# Reading a nanobody interface on a DUF1934 protein

The surface this nanobody covers is a stretch of largely hydrophobic beta strands edged by loops. It belongs to the target, a DUF1934 domain-containing protein from Mycoplasmatota.

Target sequence: MRVKFSSLIKSPQSEDQKIAFESKLEKEEEISIDTQEPFTSYTFTNPENKGVLRIEIYNNKALLITEFSTIVLDKEQKHTIEYNTTYGQMFLESSLQLLSKTENEVNIHYSLYTLKGELVGQYFVVLEIEN

Starting nanobody: QVQLAETGGGLVQPGGARTLSCAASESNFRVLILGWYRQAPGKPRELVAEIDLNDGTNYGDSLKGRFTISRDNAANTVNLQMNNLAPEDTALYYCNAIKILLTSQLDYWGQGTQVTVSS

Predicted complex (target, then binder):
């Protein structure tokens, strides 16, 4: 199973940036031990930097999990995100605009803000699933 | 790619002050964590100061109060104000930027600017 990952990044006063790659995908249907909530996990590696990305899709939220952060994206509320850097930790605020999932496609549109409310970027993430 | 250009180095009298500036070639400067490092001959590179996206700062040991980092998002610059300079502050000062991406942090360095405090 393979995935085509892309993220279109829109930022204030700047050109759009796009990150895209193809990788081997590990997809699992799981149940949260803590909440009994069903979710689908998508785990794959960025081949350019060997960074692992795990995406968990629930009914009304998504988690984007990397070695640097867990970005919590929730239809109902904004979340404070801890981002780990070489300097230590910093905090951003997440906002989910769109979450959709089909058998072969996942779409996640979200924004990150500073704690002062300044837009860091808008992110348009697409997973395309191929058997 | 982020390119970093430092200015403001040179020779300074003991007890003097100096401001270093670093210009960044990045269309979205707000995604950069910015810092200053220094390296004296025969010593490892060490943190001087860093500033994050929320204007949160961190300083190397014993430098807080003498050194101040600031960022100007409109000018795409990060500045280091250095006060009460001593010969021990003589070093090559490097601008650093970390660009935050979803699965990576990309590290960029300037060529450095020399600060020499006369003895």
């Amino acid at each position: 199973m393979r995935v085509k990952f892309s993220s279109l990044i829109k930022s204030p006063q700047s050109e759009d940036q796009k990150i895209a790659f193809e990788s081997k995908l590990e997809k699992e249907e799981e149940i949260s031990i803590d909440t009994q909530e069903p979710f689908t996990s998508y785990t794959f590696t960025n081949p350019e930097n060997k960074g692992v990305l795990r995406i968990e899709i629930y009914n009304n939220k998504a988690l984007l999990i990397t070695e640097f952060s867990t970005i919590v994206l929730d239809k109902e509320q904004k979340h404070t995100i801890e981002y780990n850097t070489t300097y230590g930790q910093m905090f951003l605020e997440s906002s989910l605009q769109l979450l959709s999932k089909t058998e072969n496609e996942v779409n996640i549109h979200y924004s990150l803000y500073t704690l002062k409310g300044e837009l860091v970027g808008q992110y348009f993430v697409v997973l395309e699933i191929e058997n | 790619q982020v390119q970093l250009a430092e200015t403001g180095g040179g020779l300074v009298q003991p007890g003097g002050a100096r401001t270093l500036s670093c210009a960044a070639s990045e269309s979205n400067f707000r995604v950069l964590i910015l810092g200053w490092y220094r390296q004296a001959p025969g010593k490892p590179r060490e943190l001087v100061a860093e500033i994050d996206l929320n204007d949160g700062t961190n300083y190397g040991d014993s430098l807080k109060g003498r050194f101040t980092i600031s960022r100007d998002n409109a000018a795409n610059t990060v500045n280091l104000q250095m006060n009460n300079l001593a010969p021990e502050d003589t070093a090559l000062y490097y601008c650093n930027a970390i660009k935050i991406l979803l699965t990576s942090q990309l590290d960029y360095w300037g060529q450095g600017t020399q600060v020499t405090v006369s003895s």

All structures and binding effects here are model predictions, not experimental findings. Numbering runs sequentially along each chain, without an antibody scheme. Each mutant is compared with the parent, the best design so far, and every change is to the binder.

## CDR3 and CDR2

Were the binder to take on Q105R, the predicted result would be about the same binding. Arginine still rests on target F68, and trades a hydrogen bond to the target's N84 backbone for one to T86. The starting design remains the parent.

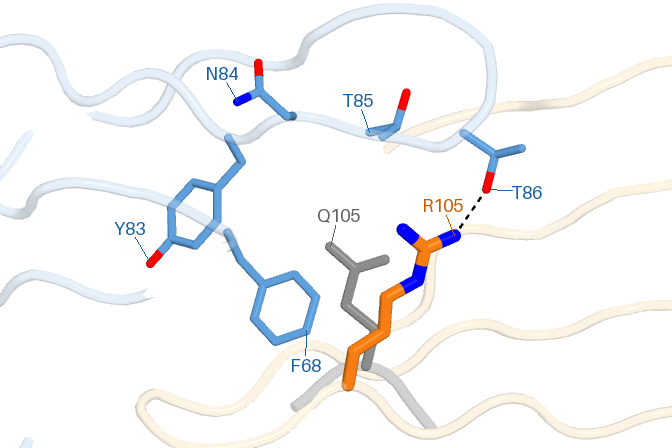
Q105R near target F68, N84 and T86, with the old side chain gray, the new one orange and target residues blue. These views use one predicted model apiece and draw its polar contacts as dashes; some don't hold up in repeat predictions, and the text doesn't count them.

Against the target, S104M makes for an essentially unchanged binder in the model. Serine only grazes target N49 and F68, while methionine packs against N49. That polar loop residue may offer a greasy side chain little, and the parent stays.

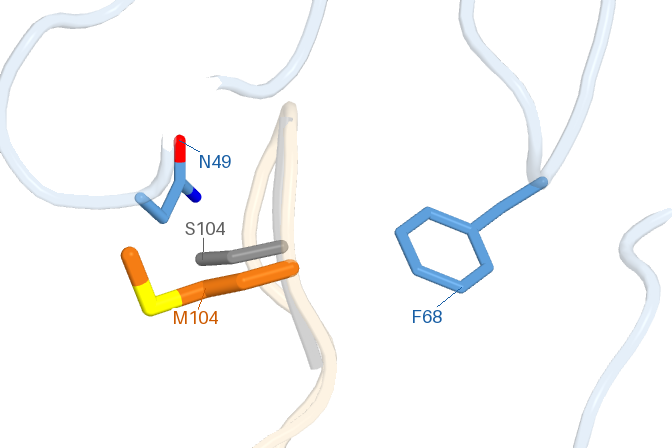
S104M beside target N49 and F68.

Put simply, E50D, N54S and T103F together are predicted to make this binder stick less tightly, so all are dropped. D50 still lies against target Y87. S54 loses asparagine's hydrogen bonds to the backbone of target F91 and L115, and F103 exchanges a bond to target N46 for packing on F5 and L53. Either could be costly.

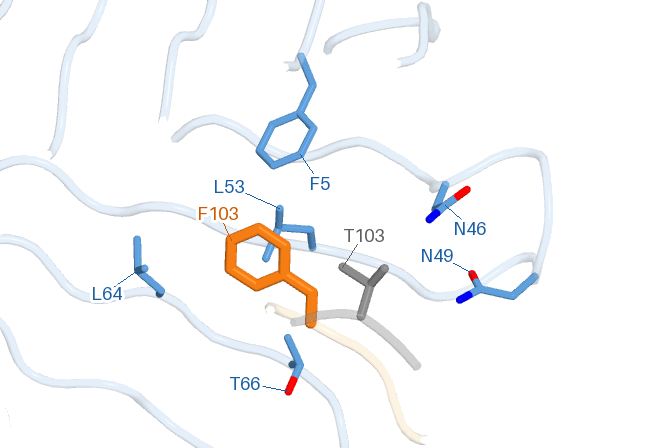
T103F among target F5, N46, L53 and L64.

As for I98V, the computed binding is much like the parent's. The shorter valine no longer reaches target Y87, which suggests that this contact is dispensable. The change is not kept.

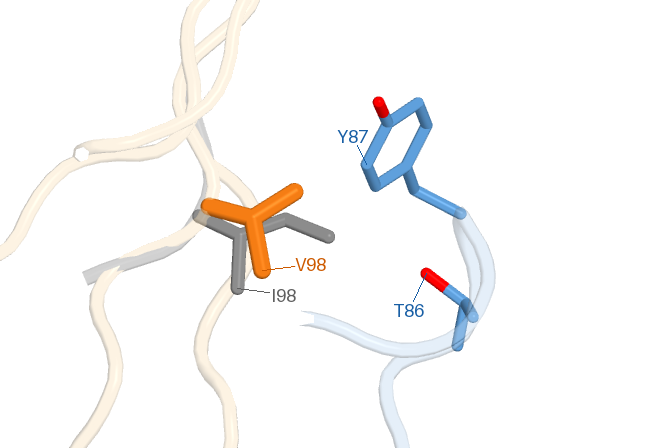
I98V near target T86 and Y87.

Combining N54T, I98V and I100L would bring a large predicted loss of binding. The model cannot place this discarded mutant reliably, so there are no new contacts to read. I98V is tolerated alone, which points toward N54, with its backbone bonds, or I100, which normally packs on target Y83 and M90.

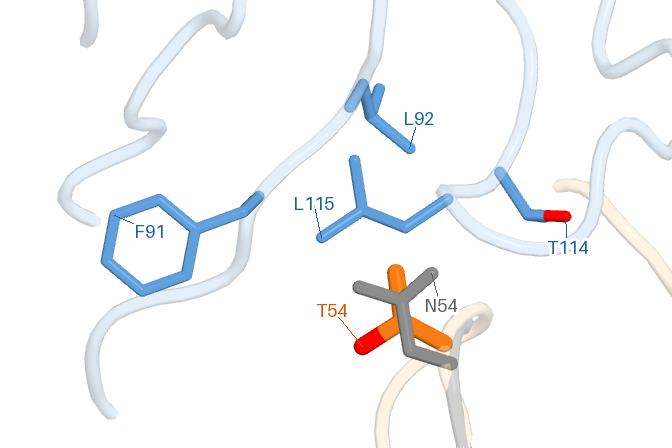
N54T with target F91, T114 and L115.

## CDR1 and CDR3

V31I makes for a binder predicted to match the parent. The extra carbon turns a glancing touch on target V120 into packing, and binder R30 meets target P12, but neither brings a clear gain. Valine stays.

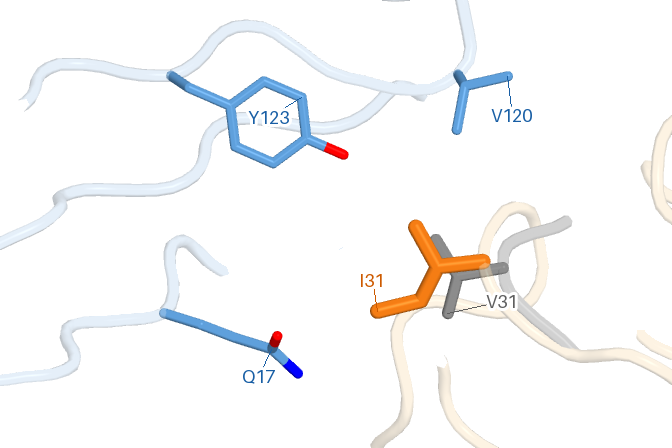
V31I near target Q17, V120 and Y123.

With G35P and T103G, the binder is expected to stick less tightly. Position 35 has no steady target contact either way, though proline could strain the nanobody's own strand. Glycine gives up the bond to target N46 and leaves little to pack, while binder Q105 loses its bond to target N84. Neither change is kept.

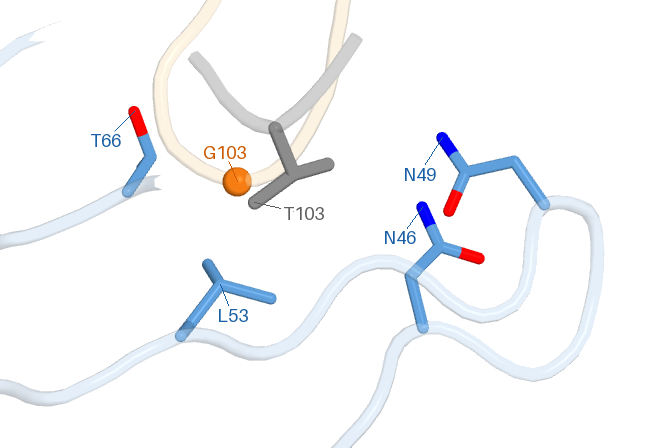
T103G near target N46, N49, L53 and T66.

For I100Y, modelled binding stays about level. The ring keeps target Y83 and trades M90 for F68 and T85, while binder Q105 lets go of target N84. Gains and losses may cancel, and the parent stands.

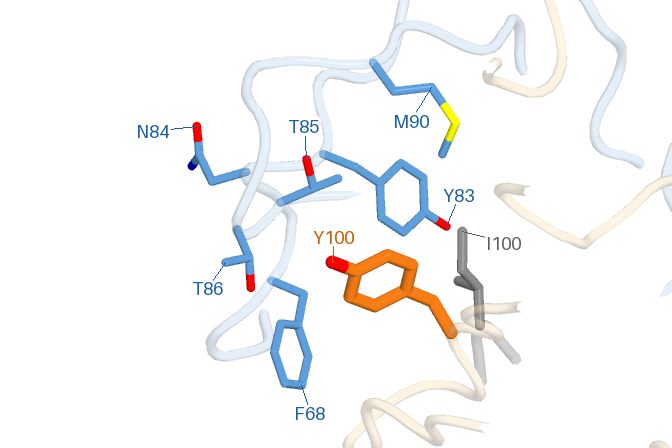
I100Y among target F68, Y83, T85 and M90.

Were the binder to adopt N28T and N58S, predicted binding would improve. T28 packs on target Q13, abandoning asparagine's bonds to S11 and the V120 backbone, and S58 makes no steady contact. Binder S27 now bonds to target S14, V31 meets target P12 and K99 meets target Q17, though Q105 loses its bond to target N84. A better-seated CDR1 may be the reason, but neither change is tested alone. This becomes the parent.

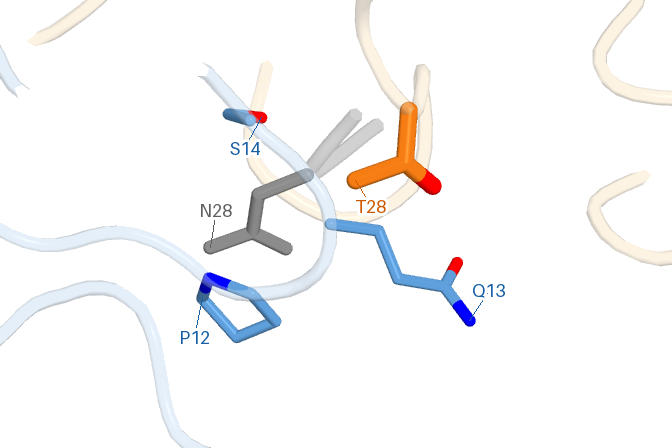
N28T near target P12, Q13 and S14, with the old binder laid onto the new pose.

## The CDR3 tip and the target's strands

Against the target, L102P, T103L and Q105R make for a better predicted binder. Position 102 moves from target F5 and L64 to S7, I9, Y123 and V125. L103 forgoes threonine's bonds to target N46 and N49 and takes over the hydrophobic patch of F5, L53, I55, L64 and T66. R105 stays on target F68, and binder E50 swaps packing on target Y87 for bonds to T85 and T86.

Proline may hold the loop in a turn that lets leucine bury itself, although the credit belongs to the set. All three changes go forward.

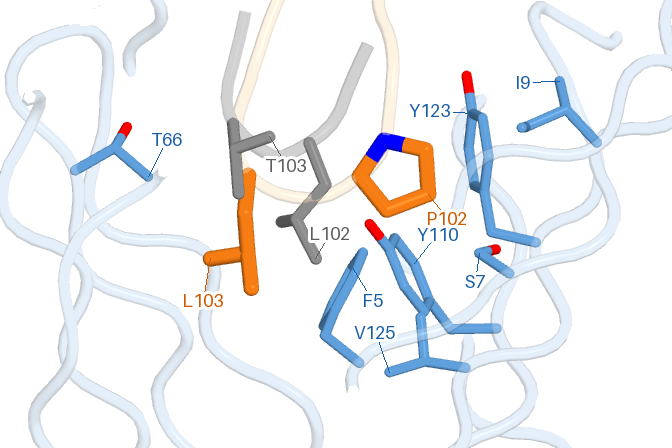
L102P and T103L against target F5, S7, I9, T66, Y123 and V125.

Put simply, L101V is predicted to make this binder stick more tightly. Leucine packs on target I9, whereas valine engages both I9 and I19. A compact, beta-branched side chain seems to fit these isoleucines better, and it joins the parent.

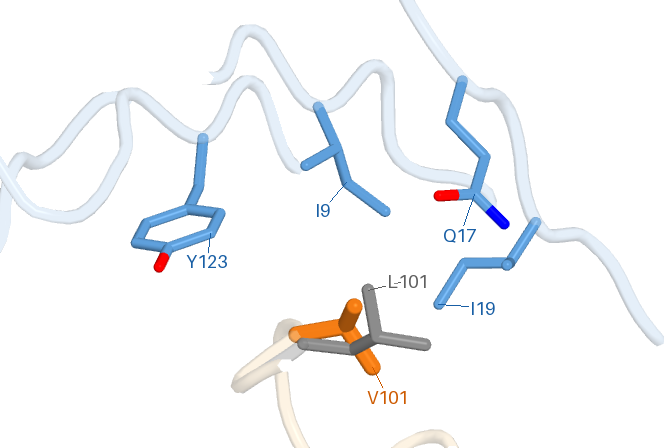
L101V beside target I9 and I19.

## Around the rim

As for N54F with I100Y, the mutant is predicted to bind far more loosely, with no trustworthy placement, and is set aside. Phenylalanine cannot reproduce asparagine's bonds to the target's F91 and L115 backbone. That makes N54F the likelier cause, although the earlier tolerance of I100Y may not extend to this remodelled CDR3.

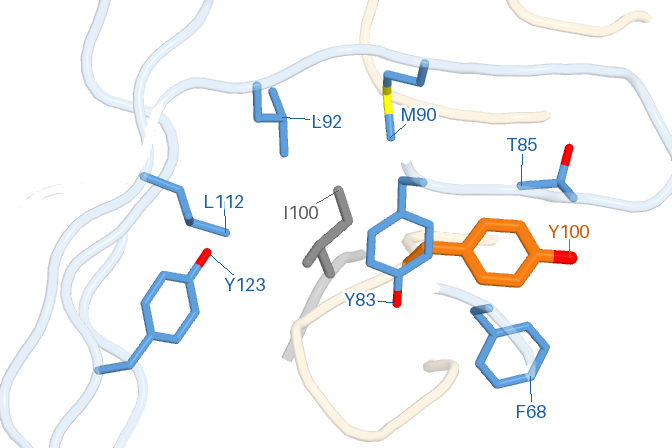
I100Y with target F68, Y83, M90 and Y123.

Taking on T28N, I100L and R105H would mean a predicted loss of binding. N28 bonds to the target's P12 backbone, and L100 retains isoleucine's contacts with target Y83 and Y123. H105 keeps target F68 but loses the bond R105 now makes to N84. Binder S27 and E50 also shed bonds to target S14 and T86, so the cost may be spread around. The parent stays.

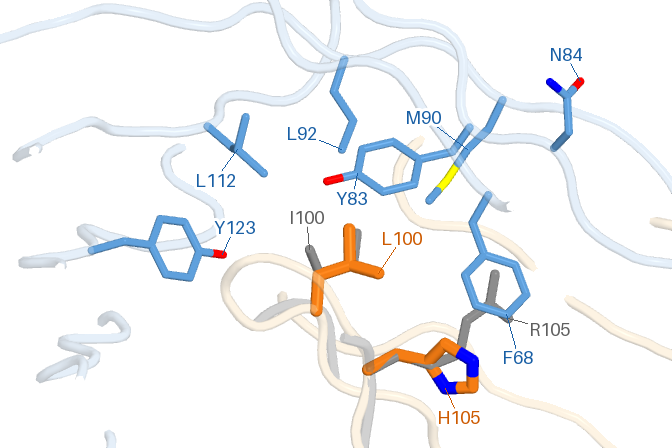
I100L and R105H near target F68, Y83, N84 and Y123.

V31L makes for a far worse binder in the model and is dropped. Leucine keeps target P12 and V120 and adds E118, while binder S27 loses its bond to target S14. These contacts hardly explain so large a fall. Since isoleucine is tolerated on an earlier parent, the site may prefer beta-branched shapes.

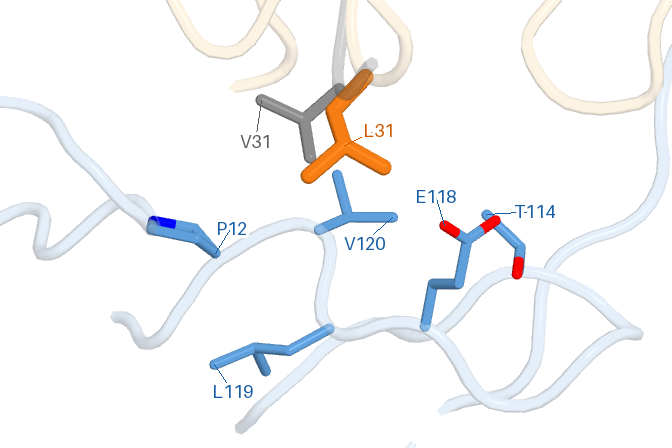
V31L near target P12, E118 and V120.

With T28N, R30S and L103T, the binder is expected to stick less tightly. Positions 28 and 30 barely engage the target before or after. T103 holds target F5 and L53 but loses F44, I55, L64 and T66. An underfilled patch is a plausible cause, though binder S27, V31 and K99 also lose contacts. The parent is retained.

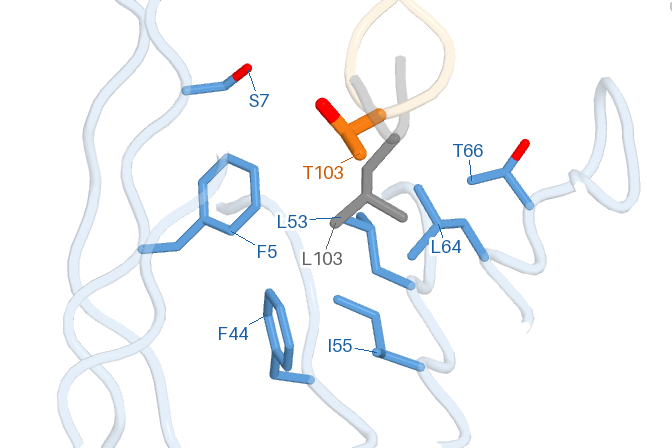
L103T among target F5, F44, L53, I55, L64 and T66.

## What this target wants

The best design carries N28T, N58S, L101V, L102P, T103L and Q105R. It is predicted to bind far better than the start, with a confidently modelled interface.

Final nanobody: QVQLAETGGGLVQPGGARTLSCAASESTFRVLILGWYRQAPGKPRELVAEIDLNDGTSYGDSLKGRFTISRDNAANTVNLQMNNLAPEDTALYYCNAIKIVPLSRLDYWGQGTQVTVSS

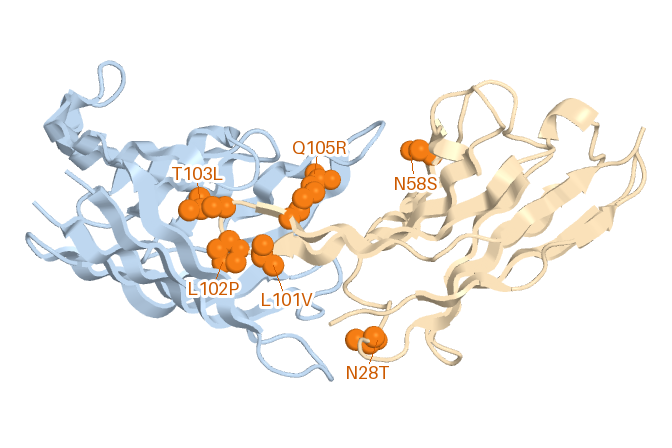
The final complex, target pale blue and binder pale orange, with side chains that differ from the start as orange spheres.

The predictions favor a compact, hydrophobic CDR3 tip: valine at 101 against target I9 and I19, proline at 102 against target Y123 and V125, and leucine at 103 in the patch around target F5 and L64. Beside it, binder I100 packs on target Y83 and R105 on target F68.

At the rim, they favor V31 between target P12 and V120, and hydrogen-bonding side chains: S27 to target S14, E50 to target T85 and T86, and N54 to the target's F91 and L115 backbone.

They argue most directly against leucine at 31. Replacing N54, shrinking 103 and restoring asparagine at 28 also look risky, though each appears only in combinations. Extra contact alone, as with S104M or V31I, brings no clear predicted gain.